Side-chain changes in a minibinder against a DUF3906 protein

The target is a DUF3906 domain-containing protein from Paenibacillus.

Target sequence: MYLYRLEADTSAGPFTIIIAADGEEKAFAAAEEHLQRQVLPAPTITELTIVEKKRLVPGAGYVVAISEPR

Starting binder: SYLSYDDVEKALKRRGISSDYLNNLKKHIASVTENGKHSYAEDVTAKDGTRYEVIAVFIIDGDNPYIKSLRIFIFQ

Folding the sequences together gives this model.
């Protein structure tokens, strides 16, 4: 079980997505599902990149910079 | 919406990935005759030494292939 950090390029702009999964294929699928269900209107996804992966253990996580809204 | 080959080339160039990937992708798409969703995966090393797996997700719809998206994994 790993904790993945993904970056997505979409019709609704860029997203950072954090996924717990048992492999890269499942991480990609889960990220797409979350975007489709949580972003309105449902975005088209043109690129999805796994940028980091670590073992999912207590205290595992990522620091992600907050993008400026301008 | 879908990616053109120019879109793919730009994404690769931003990462310092050789145009060899795009050439191999075009050859692979041309070899696939079965309609539906397919993928092409290749491990590449960029100019700066960063290693990637680049997966192109593409659709064959008769004689009209199109690229749906890129999935990229950065090896540590």
């Amino acid at each position: 079980m790993y904790l993945y950090r993904l970056e997505a390029d979409t019709s609704a702009g860029p997203f950072t997505i954090i996924i717990a999964a048992d492999g890269e294929e499942k991480a990609f699928a889960a990220a797409e599902e979350h975007l489709q269900r949580q972003v309105l209107p449902a975005p088209t996804i043109t690129e999805l990149t796994i940028v980091e992966k670590k073992r999912l253990v207590p205290g595992a996580g990522y620091v992600v910079a907050i993008s400026e809204p301008r | 919406s879908y990616l053109s080959y120019d879109d793919v080339e730009k994404a690769l160039k931003r990462r310092g990935i050789s145009s060899d990937y795009l050439n191999n992708l075009k050859k692979h798409i041309a070899s696939v005759t079965e309609n539906g969703k397919h993928s092409y995966a290749e491990d590449v090393t960029a100019k700066d030494g960063t290693r990637y797996e680049v997966i192109a997700v593409f659709i064959i719809d008769g004689d009209n292939p199109y690229i749906k998206s890129l999935r990229i994994f950065i090896f540590q």

All structures and binding outcomes here are predictions from computed models of the complex, not measurements.

1. The starting binder is the first template, the design against which a change is judged. It has no reliable placement on the target, so the contacts of its Arg71, in strand 3, are unknown. Which tag fits the Arg71Tyr variant: better, worse or tie? Prediction: worse. The variant cannot be placed reliably either, so contacts offer no explanation.

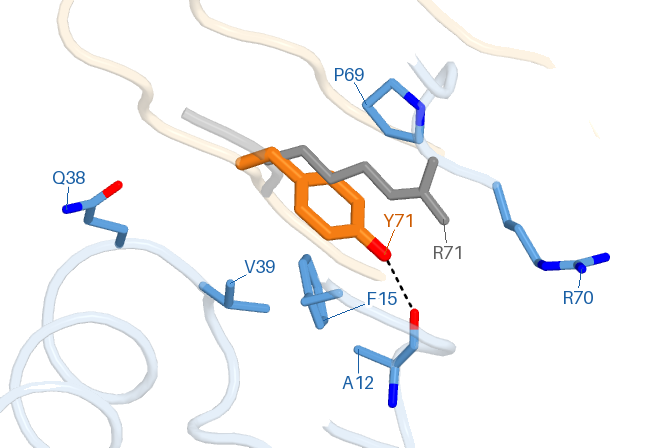
Arg71Tyr, with the old binder laid onto the new pose, the old side chain gray, the new one orange, and target residues including Phe15, Gln38 and Val39 blue. In every panel, a dashed line is a polar contact in that particular model; the description keeps to bonds found in a majority of the models.

2. The binder's neighboring Leu70 also has no known partners. If we introduce Leu70Ala, should we expect an improvement? Prediction: no, expect a decline. Alanine removes most of the side chain, but the binding geometry remains too uncertain to show why that matters.

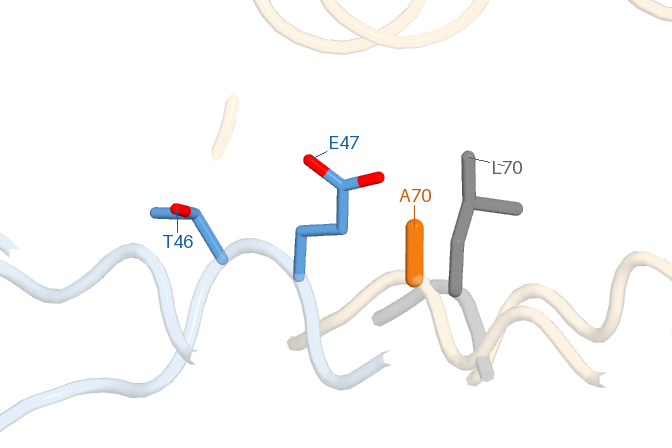
Leu70Ala, shown with target Thr46 and Glu47.

3. At the same unplaced position, is Leu70Val predicted to give the better binder? Prediction: no, it ranks worse. Valine generally suits strands, yet the complex is still unresolved and the cause of the decline is unclear.

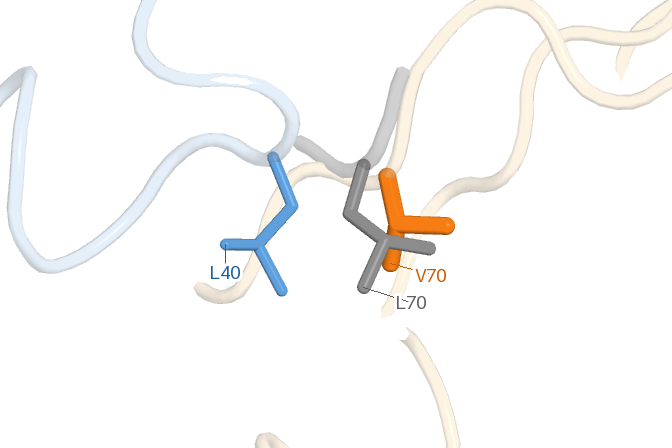
Leu70Val and target Leu40, with the old binder laid onto the new pose.

4. This step pairs Arg71Gly in strand 3 with Gln76Glu at the binder's tail, both without known contacts. Is the pair better, worse or tied? Prediction: worse. No dependable arrangement emerges, and neither change can be blamed alone.

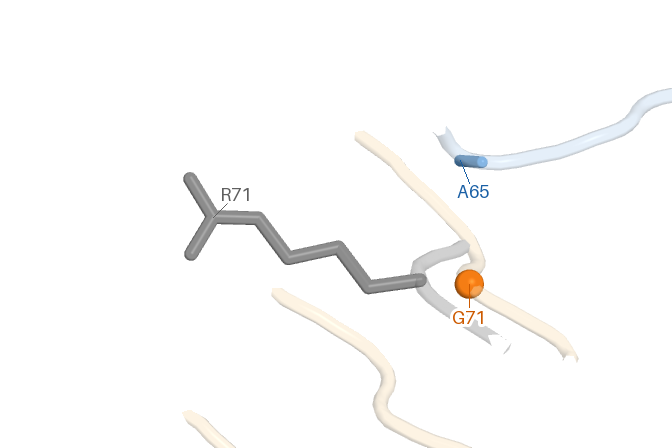
Arg71Gly and target Ala65, with the old binder superimposed on the new pose.

5. The binder's Ile72, in strand 3, likewise has no assignable contacts. Should we expect Ile72Tyr to improve the design? Prediction: yes, a large improvement is expected. The binder now takes a defined position, with Tyr72 making backbone hydrogen bonds to target Leu48 and Ile50, as paired strands do. Its side chain lies against target Glu47 and Thr49 and hydrogen-bonds to Glu47. A broad ring with a polar tip probably suits this surface and steadies the pairing. This variant becomes the template.

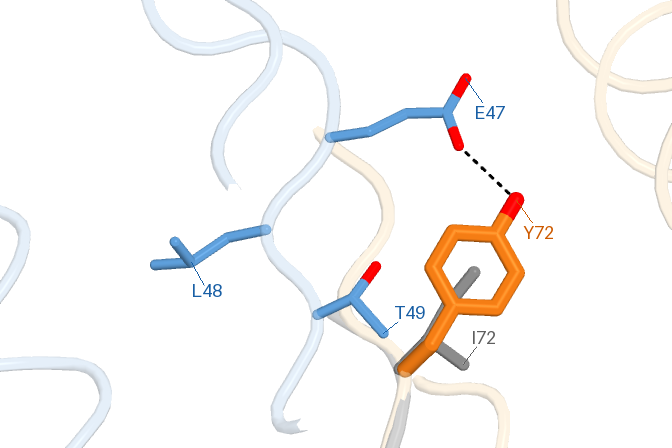
Ile72Tyr, shown with target Glu47, Leu48 and Thr49.

6. Tyr72Thr replaces the ring resting on target Glu47 and Thr49 with a small polar side chain. Is this predicted to be the better binder? Prediction: no, far worse. Threonine keeps the hydrogen bonds and the Thr49 contact but no longer packs against Glu47, which the binder's Leu70 now touches. Since isoleucine also fares poorly here, the ring's coverage seems to matter.

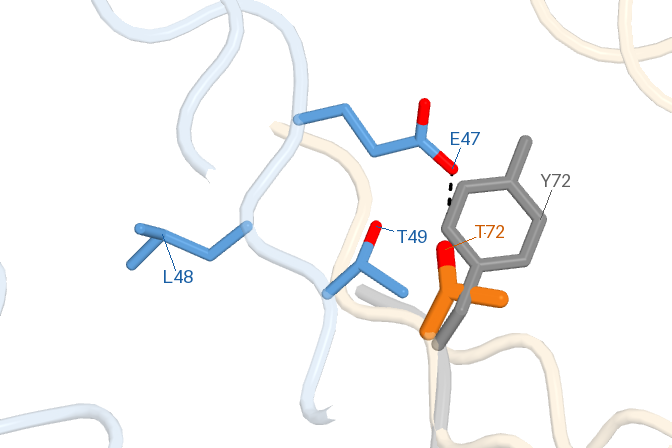
Tyr72Thr beside target Glu47, Leu48 and Thr49.

7. In the template, the backbone of Leu70 hydrogen-bonds to target Thr46 and Leu48. How should Leu70Phe be tagged: better, worse or tie? Prediction: worse, by a wide margin. The binder loses its defined placement. The bulkier ring may disturb the binder's own packing or the strand pairing, though no contacts confirm this.

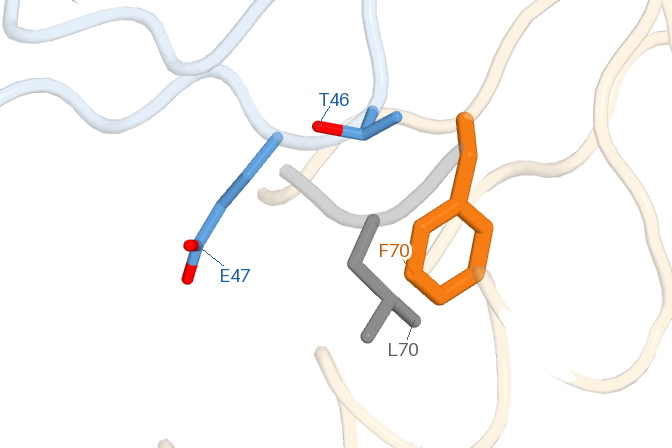
Leu70Phe, shown with target Thr46 and Glu47.

8. Phe73, in the binder's strand 3, touches target Glu24, Ile50 and Lys53. If we introduce Phe73Ile, should the binder improve? Prediction: yes, improvement is expected. Ile73 keeps Glu24 and Ile50, gives up Lys53 and gains target Phe28. Its compact, branched shape may fit better between the target's helix and strand. The change joins Tyr72 in the template.

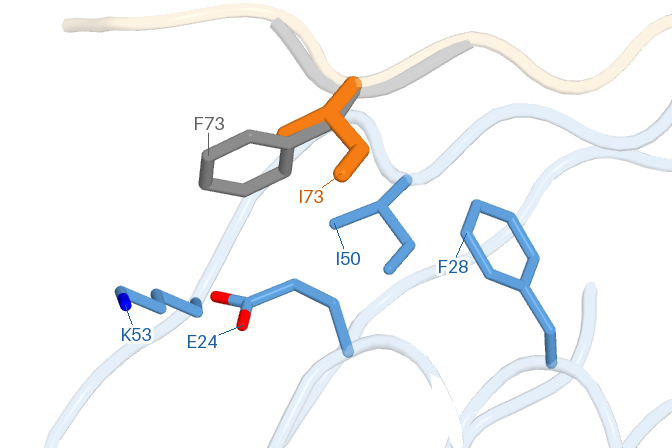
Phe73Ile among target Glu24, Phe28, Ile50 and Lys53.

9. From the binder's first helix, Arg15 forms a salt bridge with target Glu47 and a hydrogen bond with target Thr49. Is Arg15Glu predicted to bind better? Prediction: no, far worse. The model no longer settles on a trustworthy complex. Reversing the charge probably turns attraction to Glu47 into repulsion.

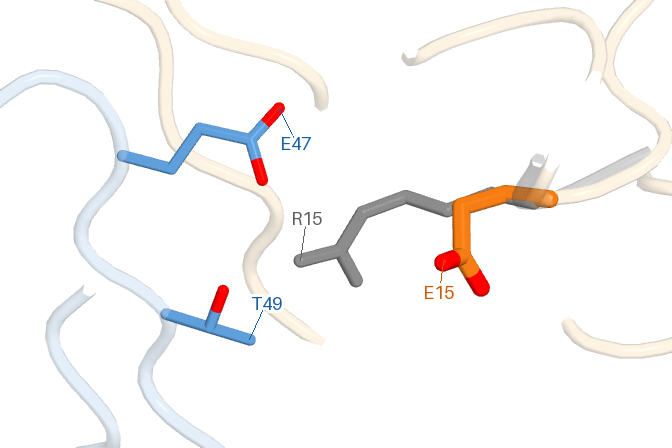
Arg15Glu and target Glu47 and Thr49, with the variant laid onto the earlier design's pose.

10. The template's Arg71 lies against Phe28 and forms a salt bridge with Glu32, both on the target's helix. Which tag fits Arg71Phe: better, worse or tie? Prediction: much worse. Phe71 touches target Phe28 and Leu48 but cannot form the salt bridge. Added hydrophobic contact apparently does not make up for the lost charge pairing.

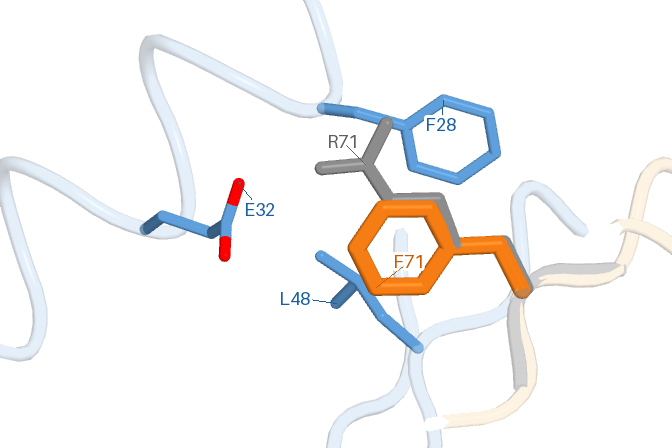
Arg71Phe, shown with target Phe28, Glu32 and Leu48.

11. Ser69, in the binder's strand 3, touches target Thr46. Should we expect an improvement from Ser69Tyr? Prediction: no, expect no meaningful change. Tyr69 reaches target Glu32, Ile45, Thr46 and Leu48, and hydrogen-bonds to Glu32. These broader contacts do not explain the tie, and the template keeps serine.

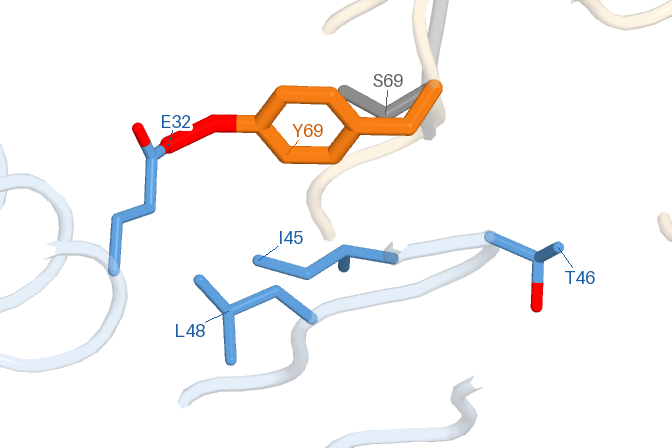
Ser69Tyr among target Glu32, Ile45, Thr46 and Leu48.

12. The binder's Arg71 engages target Phe28 and Glu32, while its Ile73 meets target Glu24, Phe28 and Ile50. Is Arg71Tyr with Ile73Met predicted to be the better binder? Prediction: no, far worse. Tyr71 touches target Phe28, Glu32 and Leu48, with a hydrogen bond replacing the salt bridge, and Met73 loses Phe28. The binder's Lys68 now pairs with Glu32. Losing either the arginine or the isoleucine's fit could be responsible, and this step cannot separate them.

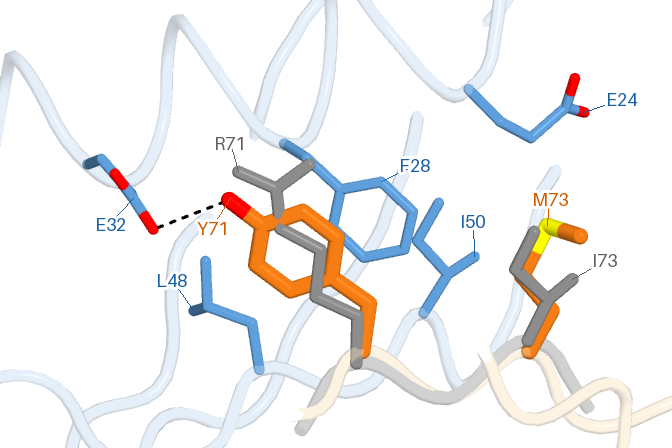
Arg71Tyr and Ile73Met with target Glu24, Phe28, Glu32, Leu48 and Ile50.

13. Ala11, in the binder's first helix, only grazes target Glu47, while Arg71 has its contacts with target Phe28 and Glu32. Is Ala11Arg with Arg71Val better, worse or tied? Prediction: much worse. Arg11 gains salt bridges to target Asp9 and Glu47, whereas Val71 keeps only Phe28. Losing Glu32 is the likely cost, given step 10, but the effect of Arg11 alone is unknown.

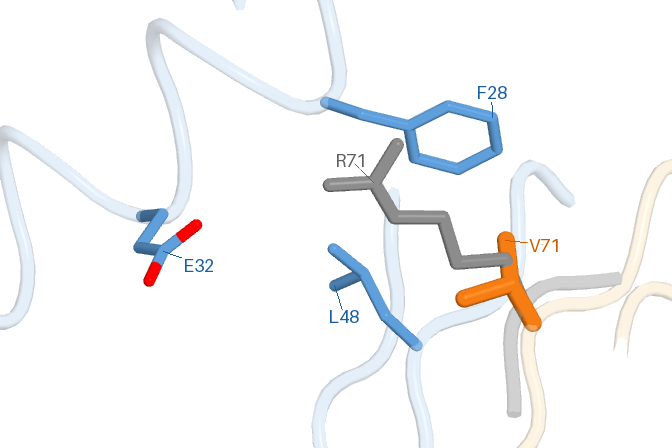
Arg71Val beside target Phe28, Glu32 and Leu48.

14. Arg71Asp puts an acid in place of the arginine that spans target Phe28 and Glu32. Should we expect the binder to improve? Prediction: no, expect a steep decline. Asp71 still touches Phe28, and the binder's Lys68 again takes up Glu32 without rescuing the design. A negative charge is probably unwelcome beside this acidic helix.

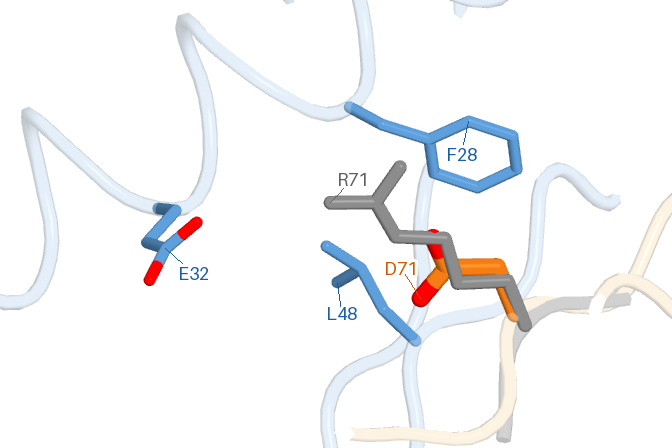
Arg71Asp, shown with target Phe28, Glu32 and Leu48.

15. The binder's Leu3, in a loop, and Ser69, in strand 3, both touch target Thr46. Is Leu3Met with Ser69Met predicted to be the better binder? Prediction: yes, better. Met3 keeps Thr46, while Met69 lies across target Glu32, Thr46 and Leu48. A flexible nonpolar chain may fit well there, but tyrosine reaches the same residues for no gain, and neither methionine is tested alone. Both enter the template.

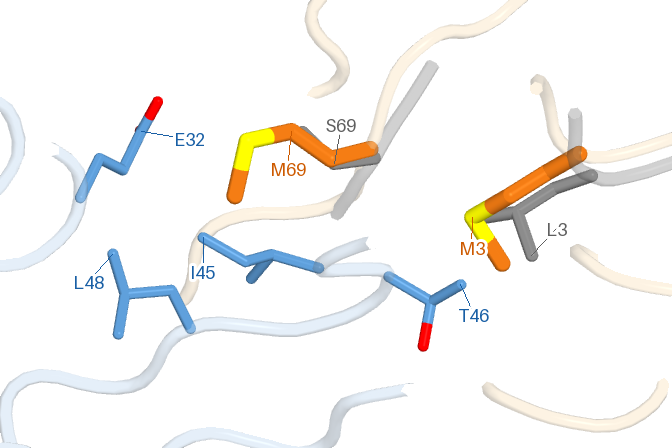
Ser69Met and Leu3Met with target Glu32, Ile45, Thr46 and Leu48.

16. Arg15Gln makes the binder's helical partner for target Glu47 and Thr49 shorter and neutral. Which tag applies: better, worse or tie? Prediction: worse. Gln15 makes no lasting contact with the target. Together with Arg15Glu, this suggests that the position needs positive charge and reach, and that polarity alone is insufficient.

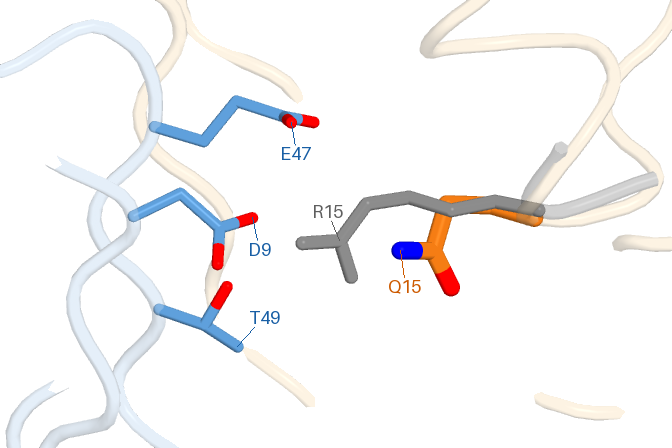
Arg15Gln, shown with target Asp9, Glu47 and Thr49.

The best design overall is the template from step 15, carrying Leu3Met, Ser69Met, Ile72Tyr and Phe73Ile. It is predicted to bind far better than the start, and its interface is modeled with confidence.

Final binder: SYMSYDDVEKALKRRGISSDYLNNLKKHIASVTENGKHSYAEDVTAKDGTRYEVIAVFIIDGDNPYIKMLRYIIFQ

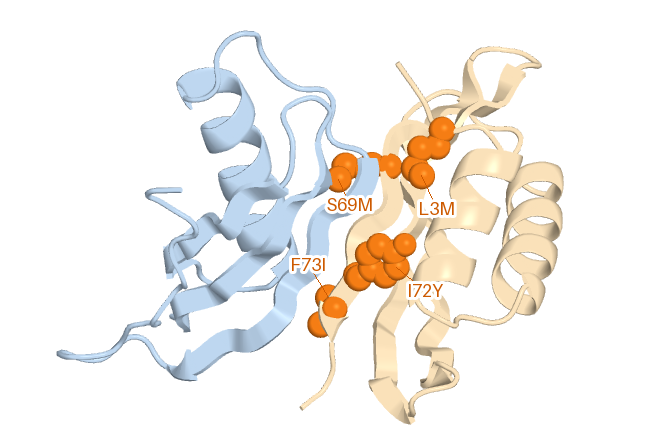
The whole final complex, with the target pale blue, the binder pale orange and the side chains that differ from the start as orange spheres.

The predictions favor a binder that pairs a strand with the target's, using the backbone of Leu70, Tyr72 and Ile74 against target Thr46, Leu48 and Ile50. Along that binder strand, they prefer leucine at 70, a tyrosine ring at 72 over target Glu47 and Thr49, and a branched hydrophobic residue, isoleucine, at 73 against target Phe28 and Ile50. Methionines at binder positions 3 and 69 are favored as a pair. The binder's Ile74 and Gln76 extend the interface to target Val51.

Around the strand, the predictions favor long, positive side chains facing the target's acids. In the final model, binder Arg14 and Arg15 pair with target Glu47, and binder Arg71 pairs with target Glu25 and Glu32 while resting on Phe28. They argue against neutral or acidic replacements at 15 and 71, removing the ring at 72, and shrinking or enlarging Leu70. Extra contacts alone do not ensure better predicted binding, especially when they come at the cost of an existing salt bridge.